Substitutions in a minibinder directed at a staphylococcal SA0570 family protein

The target was an SA0570 family protein from Staphylococcus, or possibly one domain of it: MKKMIAAVLVTGIAVTGVGAGNASAATGNTMHNVEQLQNGDTTLENAKLGDSIQSVLKHNSTPIYSESADGNEHFYEFNKKDGRFVITADGKKNKGHITRISMSYNKTNGPSFEDVKKQLGDDVISRSNYNSVTGNFGYIQDGNVSYQFSSQSPQDKDIKLYRIDIAK

The starting design was a helical minibinder of 66 residues: MTERLKERLEDPEKRQELFRERDFLESPPIKNMIANGASASLVAAALIQQAKVVLGPDYDLDEAVR

Predicted starting complex, target first:
Amino acid sequence: MKKMIAAVLVTGIAVTGVGAGNASAATGNTMHNVEQLQNGDTTLENAKLGDSIQSVLKHNSTPIYSESADGNEHFYEFNKKDGRFVITADGKKNKGHITRISMSYNKTNGPSFEDVKKQLGDDVISRSNYNSVTGNFGYIQDGNVSYQFSSQSPQDKDIKLYRIDIAK
Amino acid sequence: MTERLKERLEDPEKRQELFRERDFLESPPIKNMIANGASASLVAAALIQQAKVVLGPDYDLDEAVR
């Protein structure tokens, strides 16, 4: 928490230069993708859990690379036209298999929190908080898949999907 | 770049922490607040609310325990 506040105040590293690519990958935050993930198809933005990291590296620009302190987790970050795409892999750099897929979309234009909750049923973990000053946020965890929701402003209480995470 | 930020960028563990904090900062709701001129204190408050929803109501306690 306090580190997050310090990062806001200190960081001159603002989001710059989000790629203005074509619209061909315009939306993966759809109810269709939620349904696919619910059915166990762990694919998001053409990456699938367990696939070789090479399958992603071959079809994307040069990633921002980092690794965990013990060197066992390898993180590949891509700035896509519609958001920030992050892949975690095991093994060695450039040779491992995908263990986590994260996509954070630039817009809160996905399905609504209530519609996704209805689709996934009562057995999921869900949290939400609505605040007319600090904003409106939602979260759903369905097994190894999590979904994050928000609206563009505190006045808009129709929170919509903007981020999907899949972990092995 | 300050000495503290430089230290964070040069340490792999602190760099990863910074990238996770960046994920929240770059989320559409927070990004829109910043673009609309929200104060640093308002952005920080929004980040805290977002983190409690995403990470759980006890986010302040200790992320290492979670």

The site lay across several strands of the target and the loops beside them. Binder helix 4 rested against the target stretch from R127 to Y139, while the start of helix 3 met target T108, F137, S150 and Y162. In the loop before helix 3, binder R22, D23 and E26 formed salt bridges with target E77, R163 and R84, respectively. Nothing here was measured: the structures were predicted, and every statement about binding was inferred from them. Each variant was compared with the baseline, the best design up to that point.

1. Substituting E to D at position 17 and F to Y at position 19, both in helix 2, left predicted binding about the same. Position 17 had no stable target contact in either form. The added hydroxyl of Y19 turned a glancing contact with target S66 into a hydrogen bond, and the pose shifted, but with no net benefit. The starting design remained the baseline.

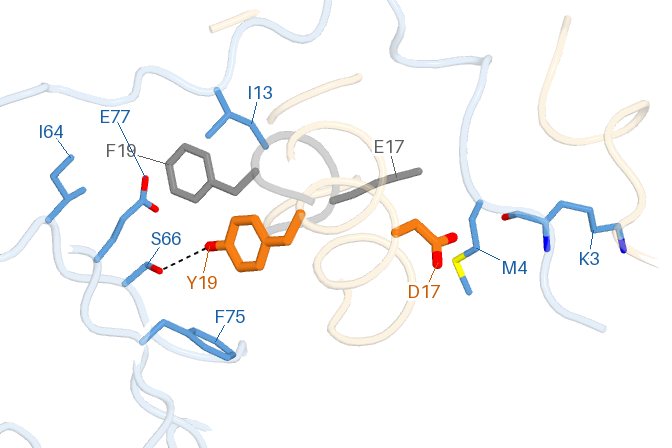
F to Y at 19 and E to D at 17 are shown near target S66, F75 and E77, with old side chains gray, new ones orange and target residues blue. These views use one predicted model apiece and draw its polar contacts as dashes; the description keeps to bonds found in a majority of the models.

2. With E to Q at position 13 in helix 2 and P to N at position 57 in the loop after helix 4, predicted affinity was essentially unchanged. Where E13 had grazed target A69, the neutral Q13 packed and hydrogen-bonded along target E67 to A69 in a shifted pose. N57 lost the proline's faint contact with target R127. The added contacts brought no overall gain, and neither substitution was kept.

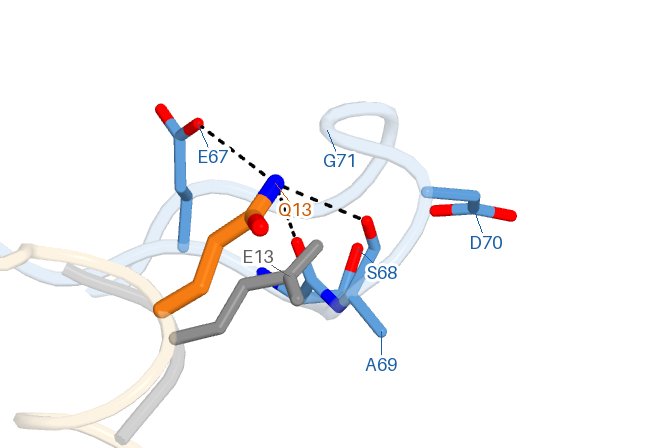
E to Q at 13 is shown beside target E67, S68 and A69, with the old binder laid onto the new pose.

3. E to D at position 21, in helix 2, was computed to be neutral. The pose moved, but neither acid held a contact with the target, which probably explains why the shortening mattered little. The baseline stood.

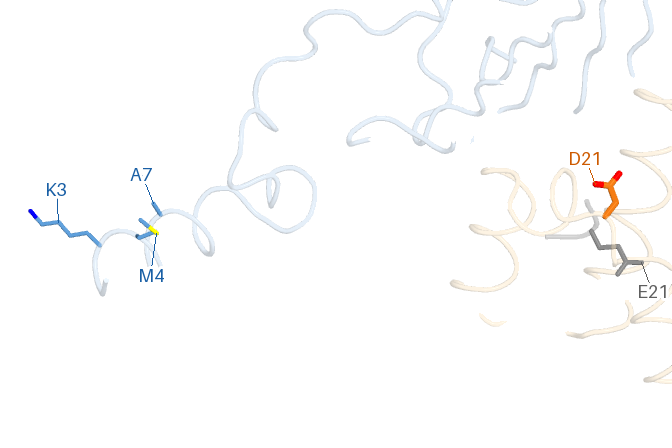
E to D at 21 is shown with target K3, M4 and A7.

4. The variant combining E to T at position 26, in the loop before helix 3, with A to L at position 44, in helix 4, was about as likely to bind as the baseline, by the model. Threonine gave up the salt bridge to target R84 and only brushed it in the shifted pose, while position 44 stayed clear of the target. The salt bridge thus appeared dispensable. The pair was not retained.

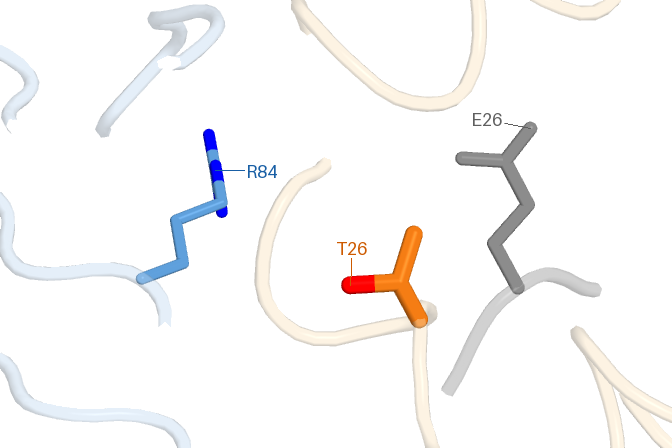
E to T at 26 is shown near target R84, with the old binder laid onto the new pose.

5. Predicted binding was weaker after A to F at position 45 and Q to R at position 49, both in helix 4. F45, like the alanine, scarcely reached target T134. Q49 had lightly touched target N129, N131 and T134, whereas R49 packed against the latter two and hydrogen-bonded to T134. The pose shifted, perhaps because this polar patch accommodated the added bulk poorly. Both substitutions were dropped.

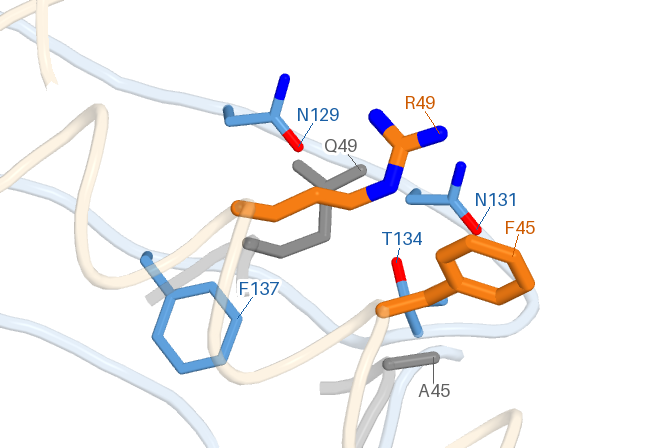
Q to R at 49 and A to F at 45 are shown with target N129, N131, T134 and F137.

6. Q to N at position 50, in helix 4, increased predicted affinity. The shorter amide still packed against target F137 but lost the hydrogen bond to target Y162. As the pose shifted, binder V54 moved from target Q148 to F137, binder P29 left F137, and the salt bridge from binder E26 broke. A shorter side chain may have let the helix sit better over the aromatic ring. This variant became the baseline.

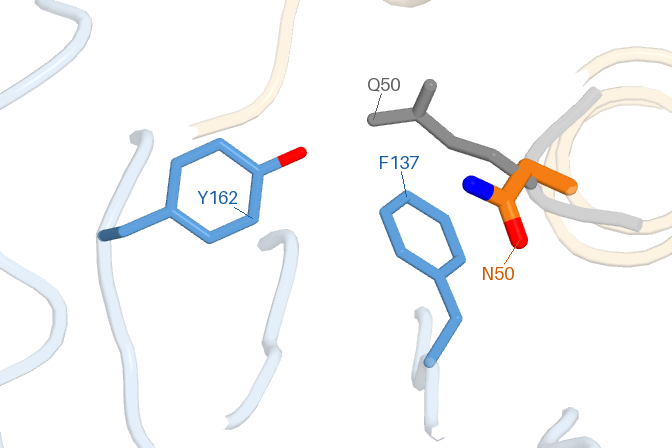
Q to N at 50 is shown with target F137 and Y162.

7. K to I at position 52, in helix 4, was computed to be unfavorable. Both residues made only marginal contact with target R127, so the cost was probably indirect. In the altered pose, binder V53 lost its packing against target G138 and Y139, and binder Q49 lost a hydrogen bond to target N129. The salt bridge from binder E26 returned but did not compensate, and K52 stayed.

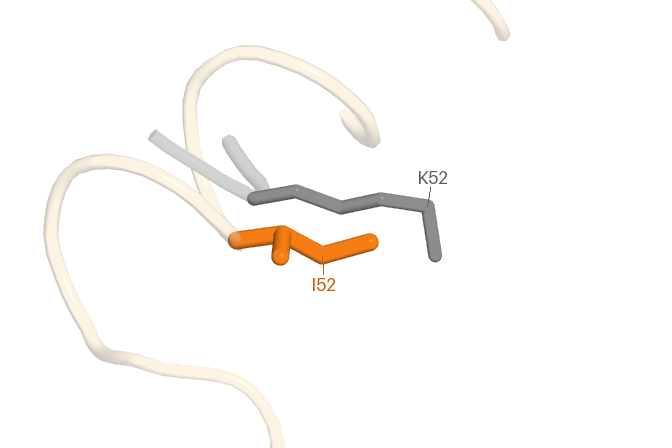
K to I at 52 is shown, with no target residue close enough to be drawn.

8. Introducing E to R at loop position 26 and L to K at position 55, at the end of helix 4, made the design more likely to bind, by the model. E26 had no stable contact in the baseline, whereas R26 packed against target R84 despite their like charges, as arginines can do by stacking. K55, like the leucine, only skimmed target R127. The pose shifted, bringing binder P29 and I30 onto target F137 and taking binder V54 off it. The gain could not be assigned to either substitution alone, and both were carried forward.

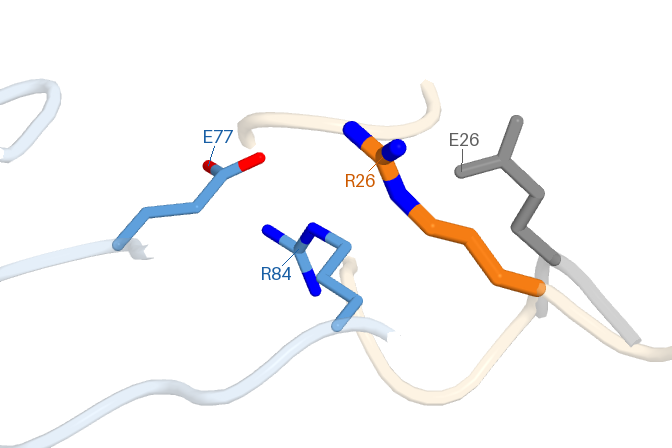
E to R at 26 is shown with target E77 and R84.

9. R to A at position 20 in helix 2, together with P to N at position 29 in helix 3, gave stronger predicted binding. Position 20 made no lasting contact before or after. P29 had packed against target F137 and S150, while N29 hydrogen-bonded to the backbone of target T134, a polar role unavailable to the proline ring. Nearby, binder R26 gained a backbone hydrogen bond to target Y162, and binder S27 and P28 gained packing against target F137 and S150, respectively. These changes pointed to position 29, although it was not tested alone. The pair entered the baseline.

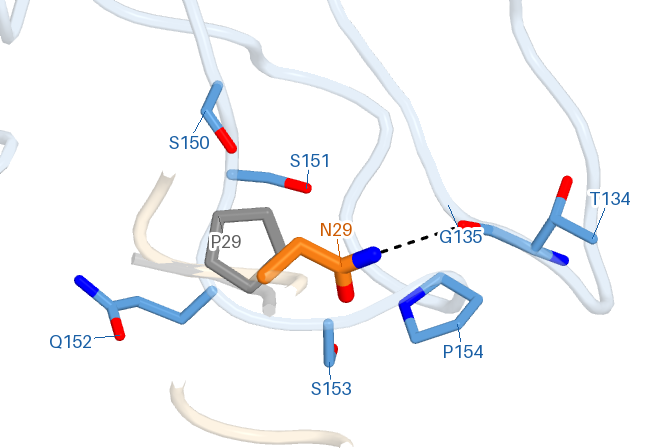
P to N at 29 is shown among target T134, G135 and S150 to P154.

10. Predicted affinity decreased with A to Q at position 46, in helix 4. Alanine had simply packed against target T134, and glutamine added hydrogen bonds to it and to target N129. However, binder Q49 lost its own bond to N129, and binder N32 lost one to target Q152. The longer side chain seemed to gain its contacts at the expense of existing ones, and A46 was retained.

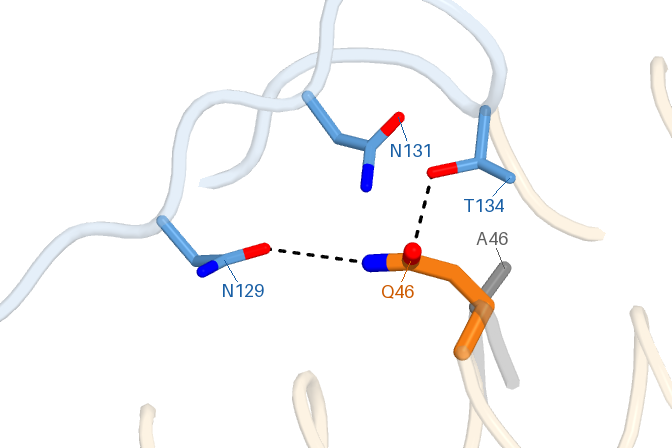
A to Q at 46 is shown with target N129, N131 and T134.

11. The combination of D to W at loop position 23 and V to L at position 54, in helix 4, was less likely to bind, by the model. D23 had formed salt bridges with target R84 and R163, which tryptophan exchanged for packing against target V86, S102 and R163. L54 kept the valine's contacts with target R127, F137 and Y139 and also reached Q148. Binder R26 lost its backbone bond to target Y162. Removing the acid between two arginines was the likelier cause, and neither substitution was adopted.

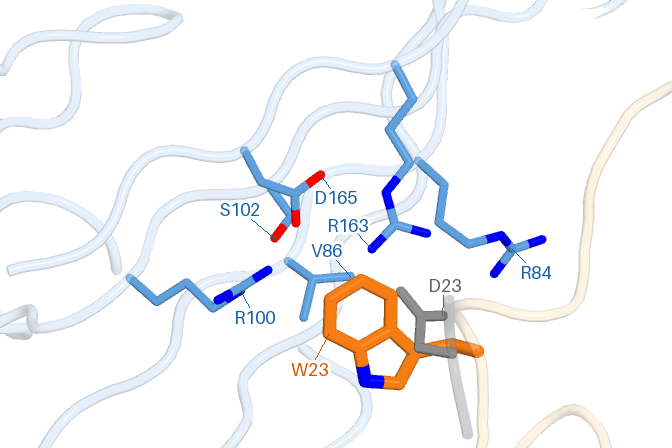
D to W at 23 is shown with target R84, V86, S102 and R163.

12. P to Q at position 28, at the start of helix 3, and G to Y at position 56, just after helix 4, made predicted binding far weaker. P28 had nestled against target T108, S150 and Y162, and G56 had lain at the edge of target R127. The variant could not be placed reliably, so its contacts were unknown. Losing the rigid proline or the flexible glycine could each have disturbed the backbone. The baseline was kept.

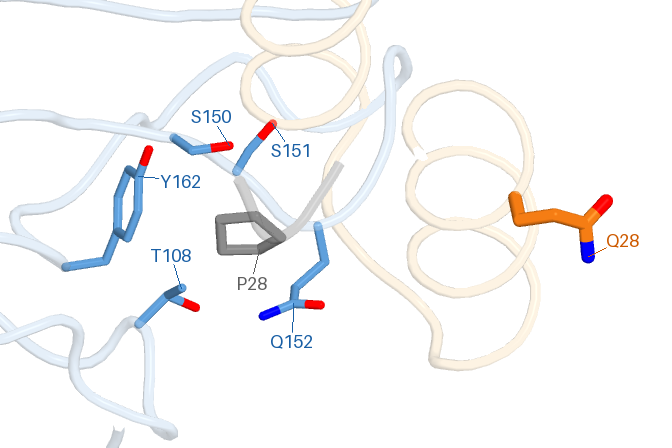
P to Q at 28 is shown near target T108, S150 and Y162, with the variant laid onto the earlier design's pose.

13. A to V at position 46 and Q to E at position 49, both in helix 4, were together computed to be strongly unfavorable. Valine still packed against target T134, but E49 lost the hydrogen bond to target N129, possibly because a carboxylate cannot donate one as an amide can. Binder N32 also lost its bond to the backbone of target Q152, and binder V53 came away from target Y139. The variant was discarded.

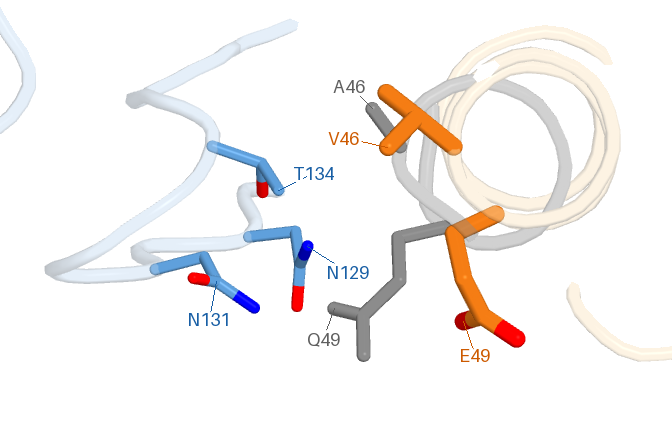
Q to E at 49 and A to V at 46 are shown with target N129, N131 and T134.

14. With D to F at loop position 23 and A to L at position 46 in helix 4, predicted affinity decreased sharply. F23 packed against target V86 and kept a backbone bond to target R163, but both salt bridges disappeared. L46 remained against target T134. In the shifted pose, binder R26, P28 and N32 lost contacts with target R84, T108 and Q152, respectively. Either the missing charge or the bulk at 46 could have been responsible, and neither substitution was kept.

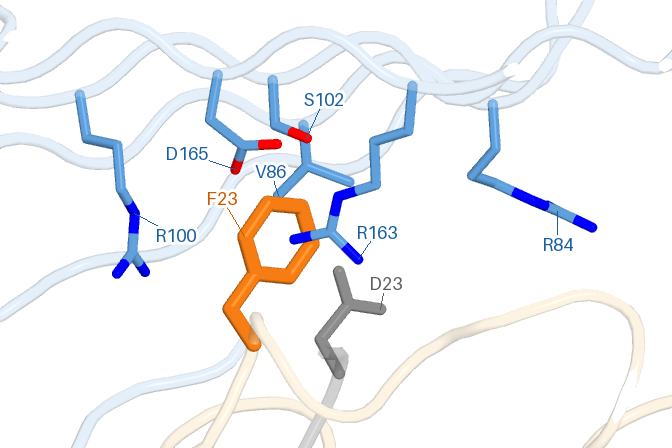
D to F at 23 is shown with target R84, V86 and R163.

15. The variant carrying N to H at position 32 in helix 3 and A to I at position 46 in helix 4 was much less likely to bind, by the model. N32 had hydrogen-bonded to both the backbone and side chain of target Q152, whereas histidine held no contact. I46 still met target T134, but binder S27 and P28 lost packing against target F137 and S150, respectively. Every enlargement at 46 had coincided with a lost bond between binder position 32 and target Q152, suggesting that bulk there unsettled helix 3, although here the histidine alone could have explained the loss. The baseline stood.

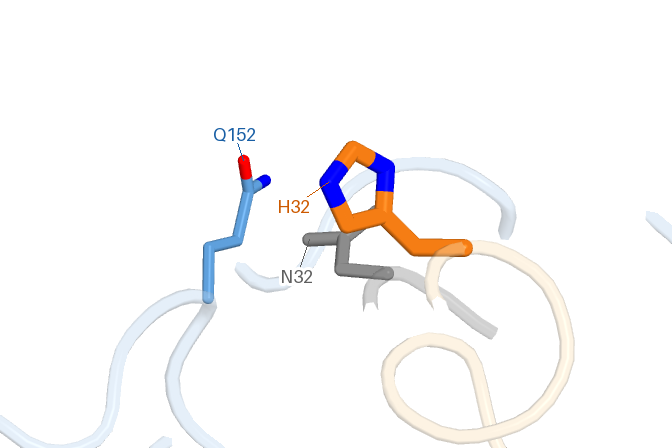
N to H at 32 is shown beside target Q152.

16. R to K at position 8 in helix 1 and S to E at position 41 in helix 4 increased predicted affinity. Neither position had a stable target contact before or after, so their own contacts did not explain the result. Elsewhere, binder F24 gained a backbone hydrogen bond to target Q148, and the backbones of binder N29 and target S151 became hydrogen-bonded. Both substitutions were carried forward.

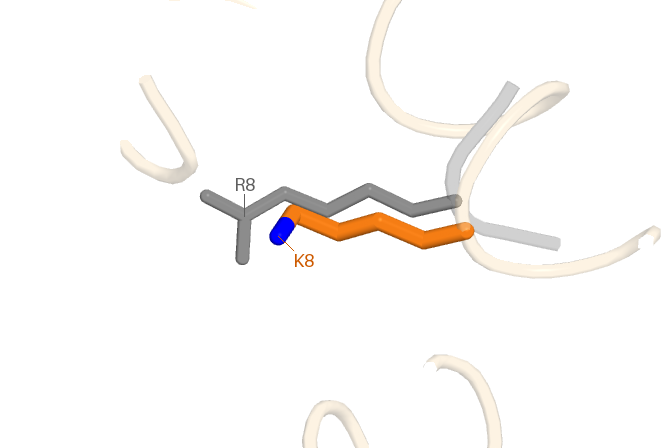
R to K at 8 is shown, with no target residue close enough to be drawn.

Variant 16 was the best design overall, with a confidently modelled interface and far stronger predicted binding than the start. It carried K8, A20, R26, N29, E41, N50 and K55 as its new residues: MTERLKEKLEDPEKRQELFAERDFLRSPNIKNMIANGASAELVAAALIQNAKVVKGPDYDLDEAVR

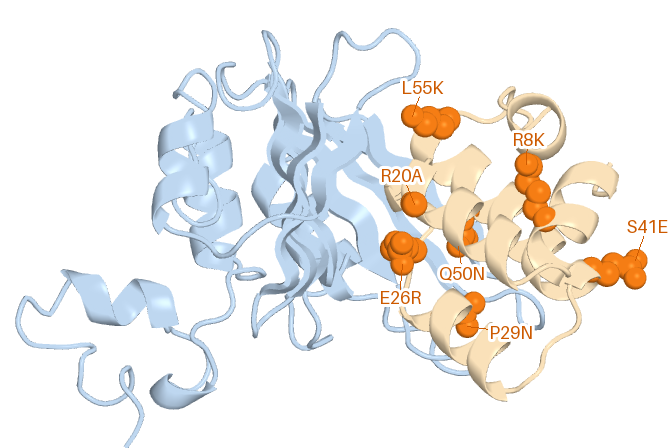
The whole final complex is shown, with the target pale blue, the binder pale orange and the side chains that differ from the start as orange spheres.

Against this target, the predictions favor compact side chains along binder helix 4: alanine at 46 against target T134, and asparagine at 50 against target F137. Valines at 53 and 54 cover target F137 and Y139 while their backbones bond to target R127. Glutamine at 49 supplies a neutral amide for target N129, and lysine is preferred to isoleucine at 52.

In helix 3 and the preceding loop, the predictions favor an aspartate at binder position 23 between target R84 and R163, a proline at 28 against target T108, S150 and Y162, and asparagines at 29 and 32 bonding to the target loops at T134 and S151 to Q152. Position 26 needs no acid and accepts arginine. Most of these preferences rest on paired substitutions and are less certain than those at 46, 50 and 52, which were tested singly.

The predictions argue against enlarging binder position 46, placing an aromatic residue at 23, or putting a charge at 49. They also give little reason to add hydrogen bonds for their own sake, since new bonds from helix 2 brought no net gain and those from position 46 came with weaker predicted binding.